# Fitting a nanobody to a charged and nonpolar face of phosphoribosylanthranilate isomerase

This site on N-(5'-phosphoribosyl)anthranilate isomerase from Lachnospiraceae mixes charged side chains and exposed backbone with aromatic rings, prolines and a methionine. A binder has to cover the nonpolar surface while supplying partners for the polar groups it shields from water.

Target sequence: MEKTDGVKVKICGLRRPEDIQMANRFKPDFIGFVFAKSSRQVDRNTAERLKTLLNPEIRAVGVFVDEEPEQVAGLCRDGVIDMVQLHGEEDREYMERLRNMTHVPVIRAVRVKSREQVLSAEQLPCDYLLLDTYTEGTYGGSGKAFDRELIPSLRKPYFLAGGLRTESVAEAVCRYRPYGVDVSSSLESGGYKDIKKVEAFLKAARGGYAAGGGAGRRTGGKEL

Starting nanobody (VHH): QVKLEESGGGLVQAGGSLRLSCAASGSSSTIYRMGWFRQAPGKEREFVADIHWVADSPYYADSVKGRFTIYRDNYKNTVYLQMNSLKPEDTAVYYCNAIDLDFIKNYWGQGTQVTVSS

This is the structural model for those sequences.
Amino acid sequence: MEKTDGVKVKICGLRRPEDIQMANRFKPDFIGFVFAKSSRQVDRNTAERLKTLLNPEIRAVGVFVDEEPEQVAGLCRDGVIDMVQLHGEEDREYMERLRNMTHVPVIRAVRVKSREQVLSAEQLPCDYLLLDTYTEGTYGGSGKAFDRELIPSLRKPYFLAGGLRTESVAEAVCRYRPYGVDVSSSLESGGYKDIKKVEAFLKAARGGYAAGGGAGRRTGGKEL
Amino acid sequence: QVKLEESGGGLVQAGGSLRLSCAASGSSSTIYRMGWFRQAPGKEREFVADIHWVADSPYYADSVKGRFTIYRDNYKNTVYLQMNSLKPEDTAVYYCNAIDLDFIKNYWGQGTQVTVSS
């Protein structure tokens, strides 16, 4: 009863009290507050208010792009976020500096272009990888399927991201056996999270893990 | 409930060595980050070293690189800190820390004193 056997689900881009009510109802394992510039951006005051409404068993992940480490650590110290996702060009020196300021878990996001790139990212002082397989520059080609085939055997747990949809997440979970899945815009209607889409996605993601038979481990991705 | 038990502290002369141990009990979680912090009198607690349990990936503070080695015994759920070439500046209470990466929960030991005399 302490933990659920199954894929973890992170729903990113929460920015309204209604989004928190949805999260509290359907209980993803993680939610994301985006502090970087985007249509889903929140500021500190908004994230702080939303965090007070969030069920404390659901972890808040702050998503950043090349933010000053002191600002990131301040949000952690003040309990606004429980985890950090680095989605920019943050290098080893950045991450080492952050580790000296805060001890919360760190997710390193990677826009996957090669197996070697992913293996190199695994060597950084992060606790998880997030593998973004959604490649904007490959329209008109068949590169999407091949992008996920670039995922190497990993020791660190990873989140599979990059355009996951309810219709495809069960197969992706069954095939790649990630630690978790990350989803944002595909669960929205009119630019906001849609309750029916969120519920359906959670069901599909967790059902995909069960269909895979559970032979592989949740950590480290697919096995040989 | 996860419980952390440190051992191996003590008094040593400068240039000497000690090995700290921290055994974790009361959890069957498979994903941890475990390591050590230290706090000298009148100073804030500072990071020393940790290890990503599953990946077996150690990381060190700059002040201890090359002198300290962290390693794990997965079977015993125990992390070790081998401290060589000890300096008076290493004098501190050393605290074991474990982070459960599944439930994002932090655990601390009660600390063990390391004193390095000049």

Every structure here, and every gain, loss or tie, is a computational estimate rather than a measurement. Numbering is sequential along each chain and follows no antibody scheme. Each step modifies the baseline, the best design so far, and substitutions always refer to the binder.

## The CDR loops across the site

Step 1 makes Y59L/D102W. In CDR2, Tyr59 rests against the target's Glu96, Arg99 and Pro125, while in CDR3, Asp102 hydrogen-bonds to target Tyr179. The variant scores far below the starting design and is dropped. It cannot be placed reliably on the target, so there are no new contacts to read. Losing a broad aromatic surface could be responsible, as could replacing a small polar group with a bulky indole.

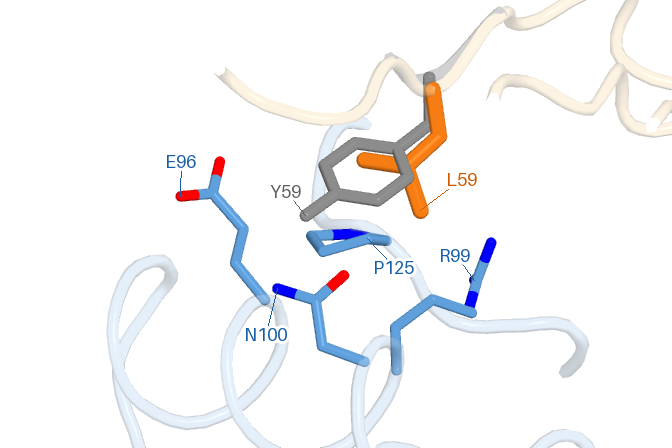
Y59L is overlaid on the earlier pose near target Glu96, Arg99 and Pro125, with the old side chain gray, the new one orange and target residues blue. Here and below, any dashes link polar atoms that lie close in one sampled model; the discussion ignores those that don't recur across predictions.

Step 2 changes CDR3 with L101Y/I104P. Leu101 lies against target Pro105, Asp127 and Tyr128, with a backbone hydrogen bond to Tyr128, and Ile104 covers target Arg59, Met83 and Pro105. Predicted affinity is lower, so the baseline stands. Tyr101 now meets target Tyr128 and Pro157, and Pro104 sits on Phe30 and Met83. The whole binder shifts, losing the hydrogen bonds from its His52 to the target's Asp127 backbone and from its Asp102 to Tyr179. Those losses may outweigh the new packing.

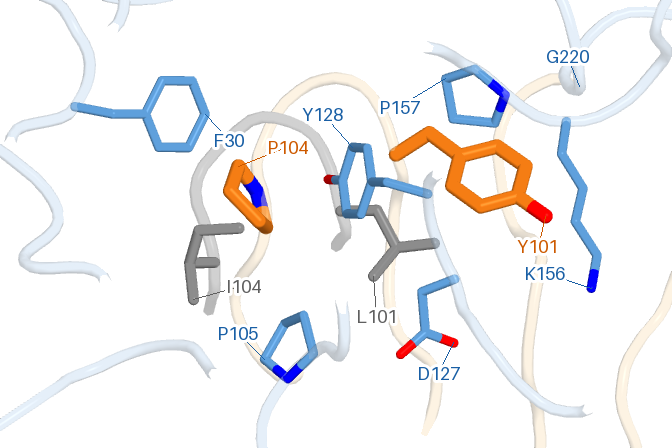
L101Y/I104P is shown with target Phe30, Pro105, Asp127, Tyr128 and Pro157.

Step 3 combines I31M/R33K/I104Y. In CDR1, Ile31 has no lasting target contact, but Arg33 forms a salt bridge with target Asp127, lies along Arg99 and hydrogen-bonds to the backbone of His103 and Val104. Binder Ile104 occupies the patch around target Met83. This design is predicted to bind much more weakly and is discarded. No dependable pose emerges. Lysine keeps the charge but may be unable to span the partners of arginine's flat guanidinium group, though a tyrosine at 104 could also explain the loss.

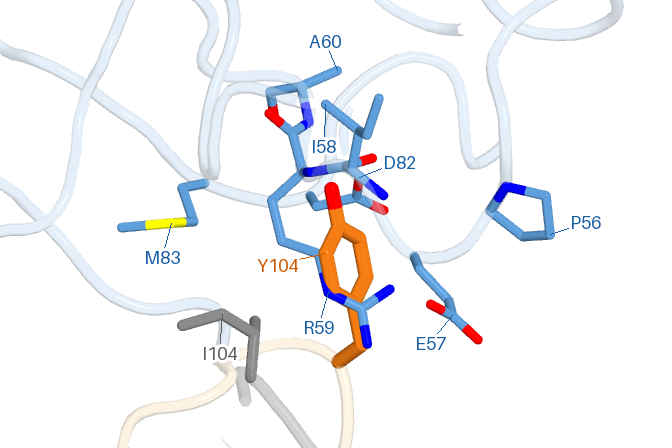
I104Y is superimposed on the earlier pose beside target Glu57, Arg59, Asp82 and Met83.

Step 4 is S57I, at a CDR2 serine that only grazes target Lys156. Predicted affinity is much higher, and this becomes the baseline. Ile57 packs against Gln123 in a target helix, probably because its larger branched side chain covers surface that serine cannot reach. The framework adjusts too: binder Phe47 gains contact with target Arg99 and Asn100, while binder Phe37 leaves His103. The substitution earns the credit, although part of its effect may be indirect.

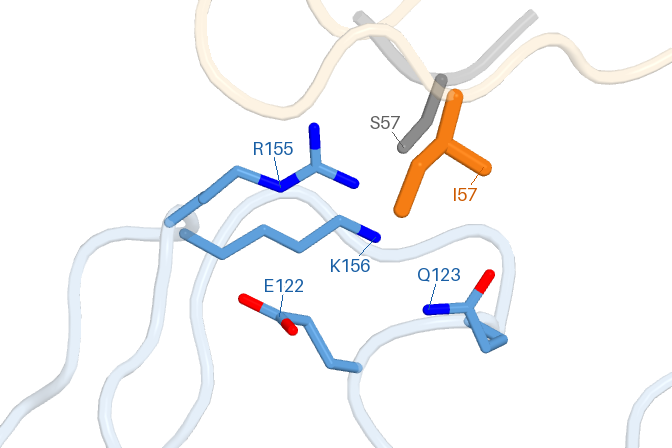
S57I is shown among target Glu122, Gln123, Arg155 and Lys156.

## CDR3 and its neighbors around target Tyr128

Step 5 makes L101Y alone. In this baseline, Leu101 contacts target Pro105, Asp127 and Tyr128, and its backbone hydrogen-bonds to Tyr128 and Tyr179. The result scores far below the baseline and is not kept. Tyr101 gives up all those contacts and touches Thr219 near the target's C terminus instead. In this loop context, the ring apparently struggles to fit where leucine sits.

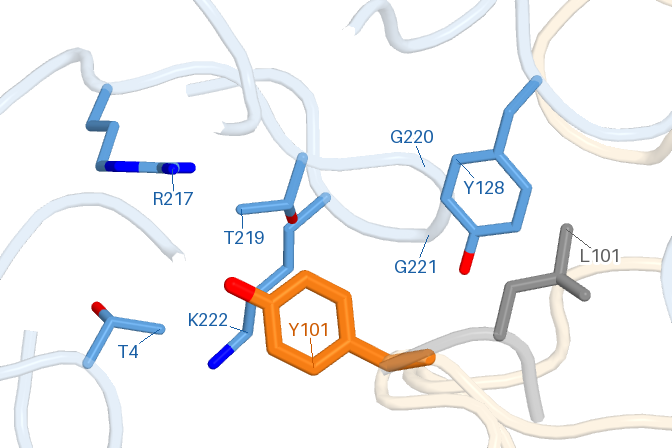
L101Y appears with target Tyr128, Arg217, Thr219 and Lys222.

Step 6 tries V54L/L101Y/I104P. Val54 in CDR2 brushes target Arg155, Leu101 holds its place at target Tyr128, and Ile104 covers target Phe30, Arg59, Met83 and Pro105. The combination is predicted to bind more weakly, leaving the baseline unchanged. Leu54 gains a backbone hydrogen bond to Arg155, but Tyr101 lies against target Pro157 and Tyr179 without the Tyr128 bond, and Pro104 retains only Phe30 and Met83. Binder Phe103 also loses its backbone bond to Arg59, suggesting a less securely seated CDR3.

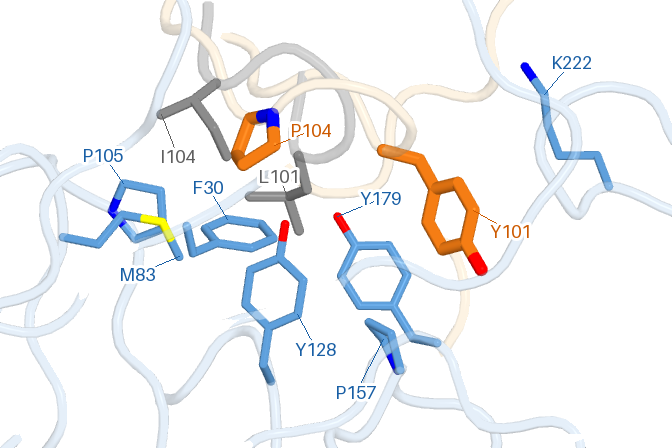
I104P and L101Y are drawn with target Phe30, Met83, Tyr128, Pro157 and Tyr179.

Step 7 introduces Y32E/A55D/D102Y. Tyr32 in CDR1 has no persistent partner, and Asp102 now only skims target Tyr179. Ala55 in CDR2 touches target Lys156 and makes a backbone hydrogen bond to Arg155. Predicted affinity is far lower, and the variant is set aside. Its binding geometry is too uncertain to assign a cause. An aspartate near two basic residues looks attractive, but new carboxylates can cost more in lost hydration than they recover through pairing.

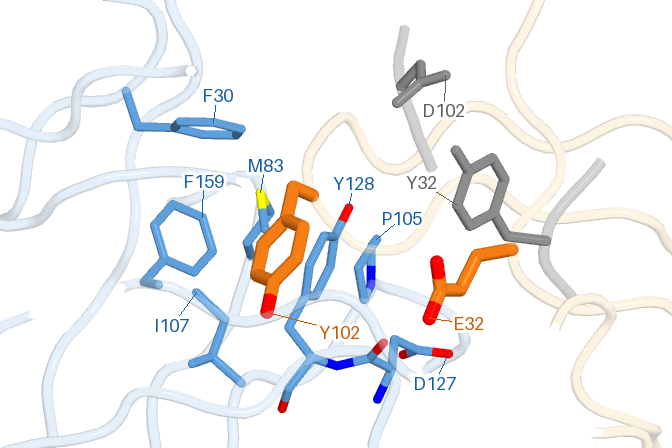
D102Y and Y32E are laid onto the earlier pose near target Phe30, Met83, Pro105, Asp127 and Tyr128.

Step 8 is T30I/L101Y. Thr30 in CDR1 makes no regular contact, whereas Leu101 has its backbone bonds to target Tyr128 and Tyr179. The pair scores below the baseline and is dropped. Ile30 finds no partner either. Tyr101 contacts target Pro157 and Tyr179 and keeps the Tyr179 bond, but again loses the one to Tyr128, a plausible source of the penalty. The contacts do not reveal how Ile30 makes the loss milder than with L101Y alone.

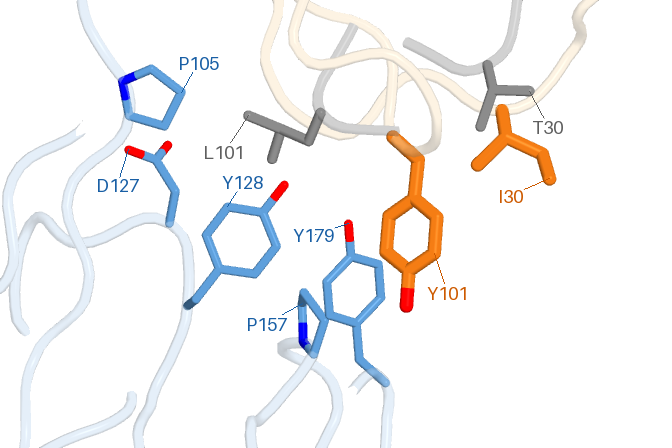
L101Y and T30I are shown with target Pro105, Tyr128, Pro157 and Tyr179.

Step 9 makes Y32V/D100E/I104P. Neither Tyr32 nor CDR3's Asp100 engages the target consistently, while Ile104 lies over target Phe30, Arg59, Met83 and Pro105. The design is predicted to bind more tightly, and all three substitutions carry forward. Pro104 keeps isoleucine's partners and adds Tyr128. Val32 lightly touches target Asp127, Tyr128 and Pro157, and Glu100 just reaches Tyr128. Binder Phe37 returns to target His103, while Leu101 leaves Pro105.

Proline's compact ring may suit this largely nonpolar patch while stiffening CDR3. It has no isolated test, however, and its earlier appearances both came with L101Y, so the gain belongs to the combination.

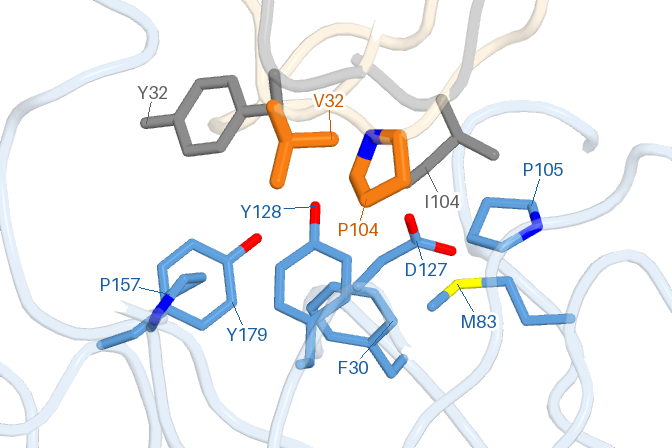
I104P and Y32V appear beside target Phe30, Met83, Pro105, Tyr128 and Pro157.

Step 10 applies V32L/I57S/L101N. Val32 has its light contacts around target Tyr128, and Ile57 rests on target Gln123. Leu101 now packs against target Tyr128, Pro157 and Tyr179, with backbone bonds to both tyrosines. Predicted affinity is lower, so none is retained. Leu32 makes fuller contact, and Asn101 still hydrogen-bonds to both tyrosines but packs only against Tyr179. Ser57 disengages, and nearby binder Tyr59 loses its bonds to the backbone of target Gln123 and Leu124. Undoing S57I is a likely contributor, and reduced nonpolar coverage at 101 may add to it.

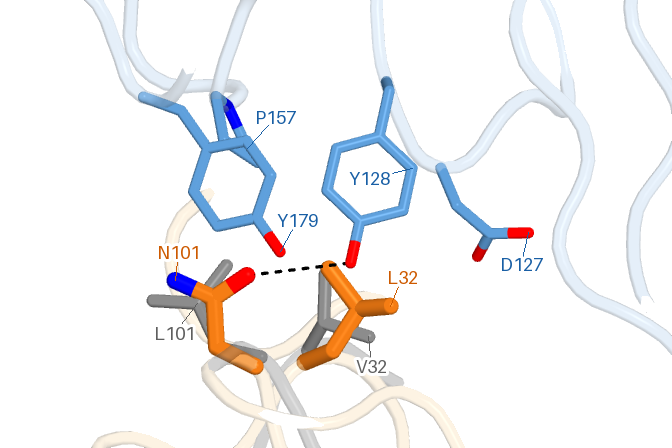
L101N and V32L are drawn against target Asp127, Tyr128, Pro157 and Tyr179.

Step 11 puts L101Y alone into this baseline, replacing the leucine that lies against target Tyr128, Pro157 and Tyr179. Predicted affinity is essentially unchanged, and leucine stays. Tyr101 preserves both backbone hydrogen bonds and contacts Pro157 and Tyr179, while binder Val32 takes up packing against Tyr128. The substitution that was so costly in step 5 is tolerated here, perhaps because the changes from step 9 let the loop accommodate a ring.

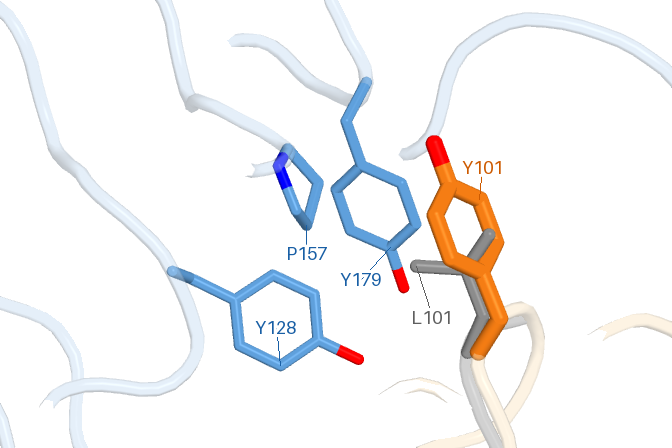
L101Y is shown next to target Tyr128, Pro157 and Tyr179.

## The patch around target Phe30 and Met83

Step 12 is P104E, at the proline that contacts target Phe30, Arg59, Met83, Pro105 and Tyr128. The variant is predicted to bind far more weakly and is rejected. Glu104 makes only glancing contact with Arg59 and forms no salt bridge. A carboxylate probably suits this mostly nonpolar surface poorly, even with an arginine close by.

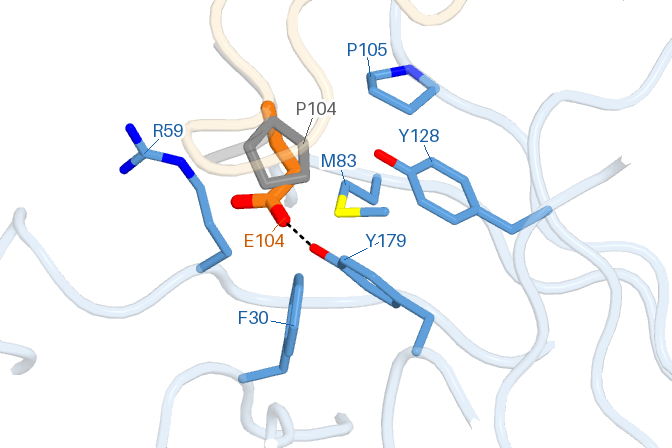
P104E is shown with target Phe30, Arg59, Met83, Pro105 and Tyr128.

Step 13 makes P104Y, replacing the same proline on the same patch. It scores far below the baseline, so proline remains. Tyr104 contacts target Phe30, Arg59 and Met83 and adds a hydrogen bond to Tyr179, but no longer covers Pro105 or Tyr128. Binder Val54 also loses its backbone bond to target Arg155. Taken together, isoleucine, proline, glutamate and tyrosine suggest that this position suits a compact aliphatic side chain.

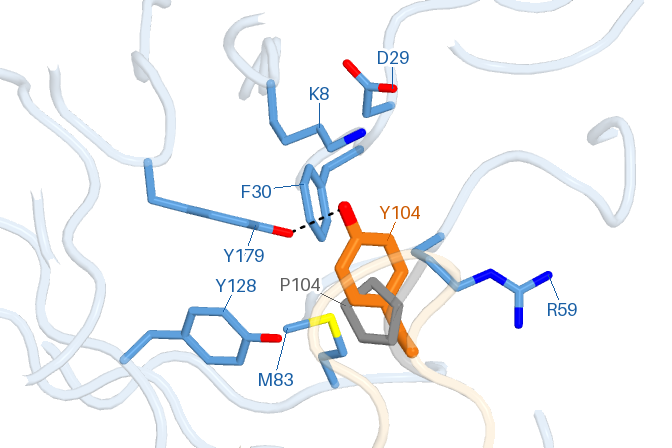
P104Y appears among target Phe30, Arg59, Met83, Tyr128 and Tyr179.

## CDR2 and the base of CDR3

Step 14 tests H52L in CDR2. His52 lies against target Asp127 and Lys156 and hydrogen-bonds to the Asp127 backbone. Predicted affinity is much lower, and histidine is kept. Leu52 only brushes its surroundings, and neighboring contacts disappear between binder Ala55 and target Lys156 and between binder Tyr59 and target Leu124. Leucine's side chain cannot hydrogen-bond, so the likely cost is an unsatisfied target backbone group and a looser CDR2.

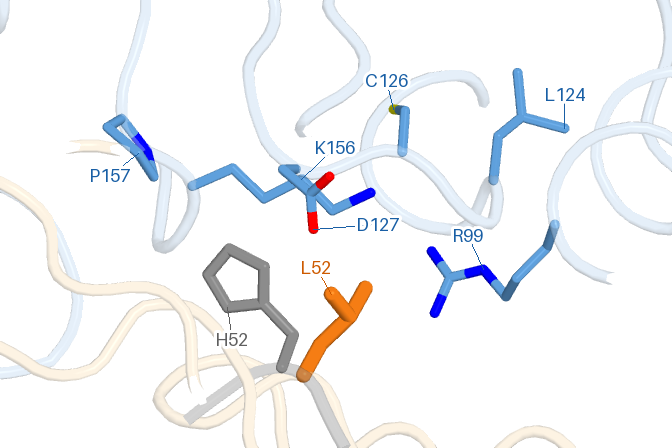
H52L is drawn with target Arg99, Leu124, Cys126, Asp127 and Lys156.

Step 15 combines V54L/N106S. Val54 makes a backbone hydrogen bond to target Arg155, and Asn106 in CDR3 both touches and hydrogen-bonds to target His103. The pair scores above the baseline and is adopted. Ser106 keeps both interactions with a smaller side chain. Leu54 loses the backbone bond and lightly contacts target Arg155 and Pro157, while binder Arg72 is no longer close to Arg155. Relief of that charge repulsion may help, but it also occurs in steps 11 and 13 without a gain, so the contacts leave this result largely unexplained.

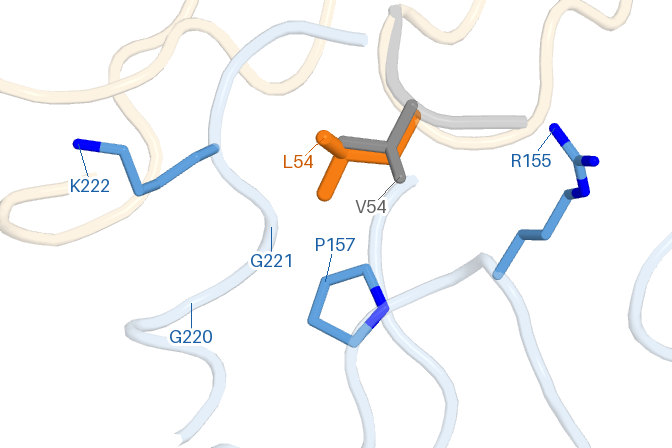
V54L is shown near target Arg155, Pro157 and Lys222.

## What this target wants from a binder

The best design carries Y32V/V54L/S57I/D100E/I104P/N106S. It is predicted to bind much more tightly than the starting nanobody, and its interface is modelled with confidence.

Final sequence: QVKLEESGGGLVQAGGSLRLSCAASGSSSTIVRMGWFRQAPGKEREFVADIHWLADIPYYADSVKGRFTIYRDNYKNTVYLQMNSLKPEDTAVYYCNAIELDFPKSYWGQGTQVTVSS

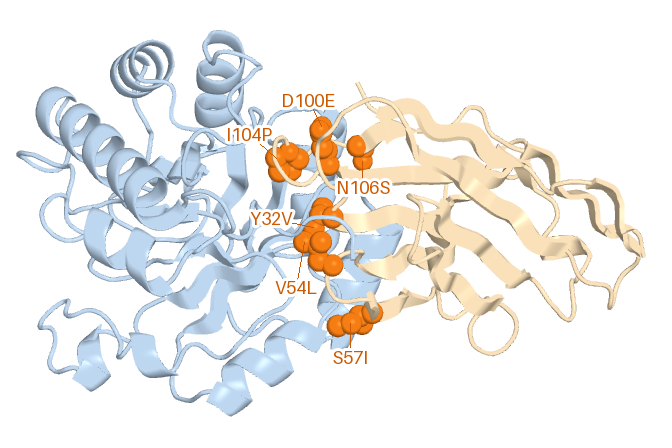
The whole final complex has the target in pale blue and the binder in pale orange, with side chains that differ from the start as orange spheres.

The predictions favor a polar center with well-fitted nonpolar contacts around it. At the center, binder Arg33 pairs with target Asp127, His52 bonds to that residue's backbone, and binder Asp50 pairs with target Arg99. Of these, only His52 is tested alone.

Around that center, they favor a branched nonpolar residue at binder position 57 against target Gln123, the clearest single gain, alongside binder Tyr59 bonding to the target backbone. In CDR3, they favor a compact aliphatic residue at 104 over target Phe30, Met83 and Pro105, and leucine at 101 with its backbone bonded to target Tyr128 and Tyr179. Framework Phe37 and Trp108 cover target His103, and Phe47 covers Arg99 and Asn100. Binder Val32, Leu54, Glu100 and Ser106 improve the predictions as parts of combinations, so their individual value is uncertain.

The predictions disfavor leucine at 52 and glutamate or tyrosine at 104, while tyrosine at 101 is at best neutral and depends on its neighbors. On this surface, a nearby opposite charge or an extra hydrogen bond is not expected to justify giving up packing that already fits.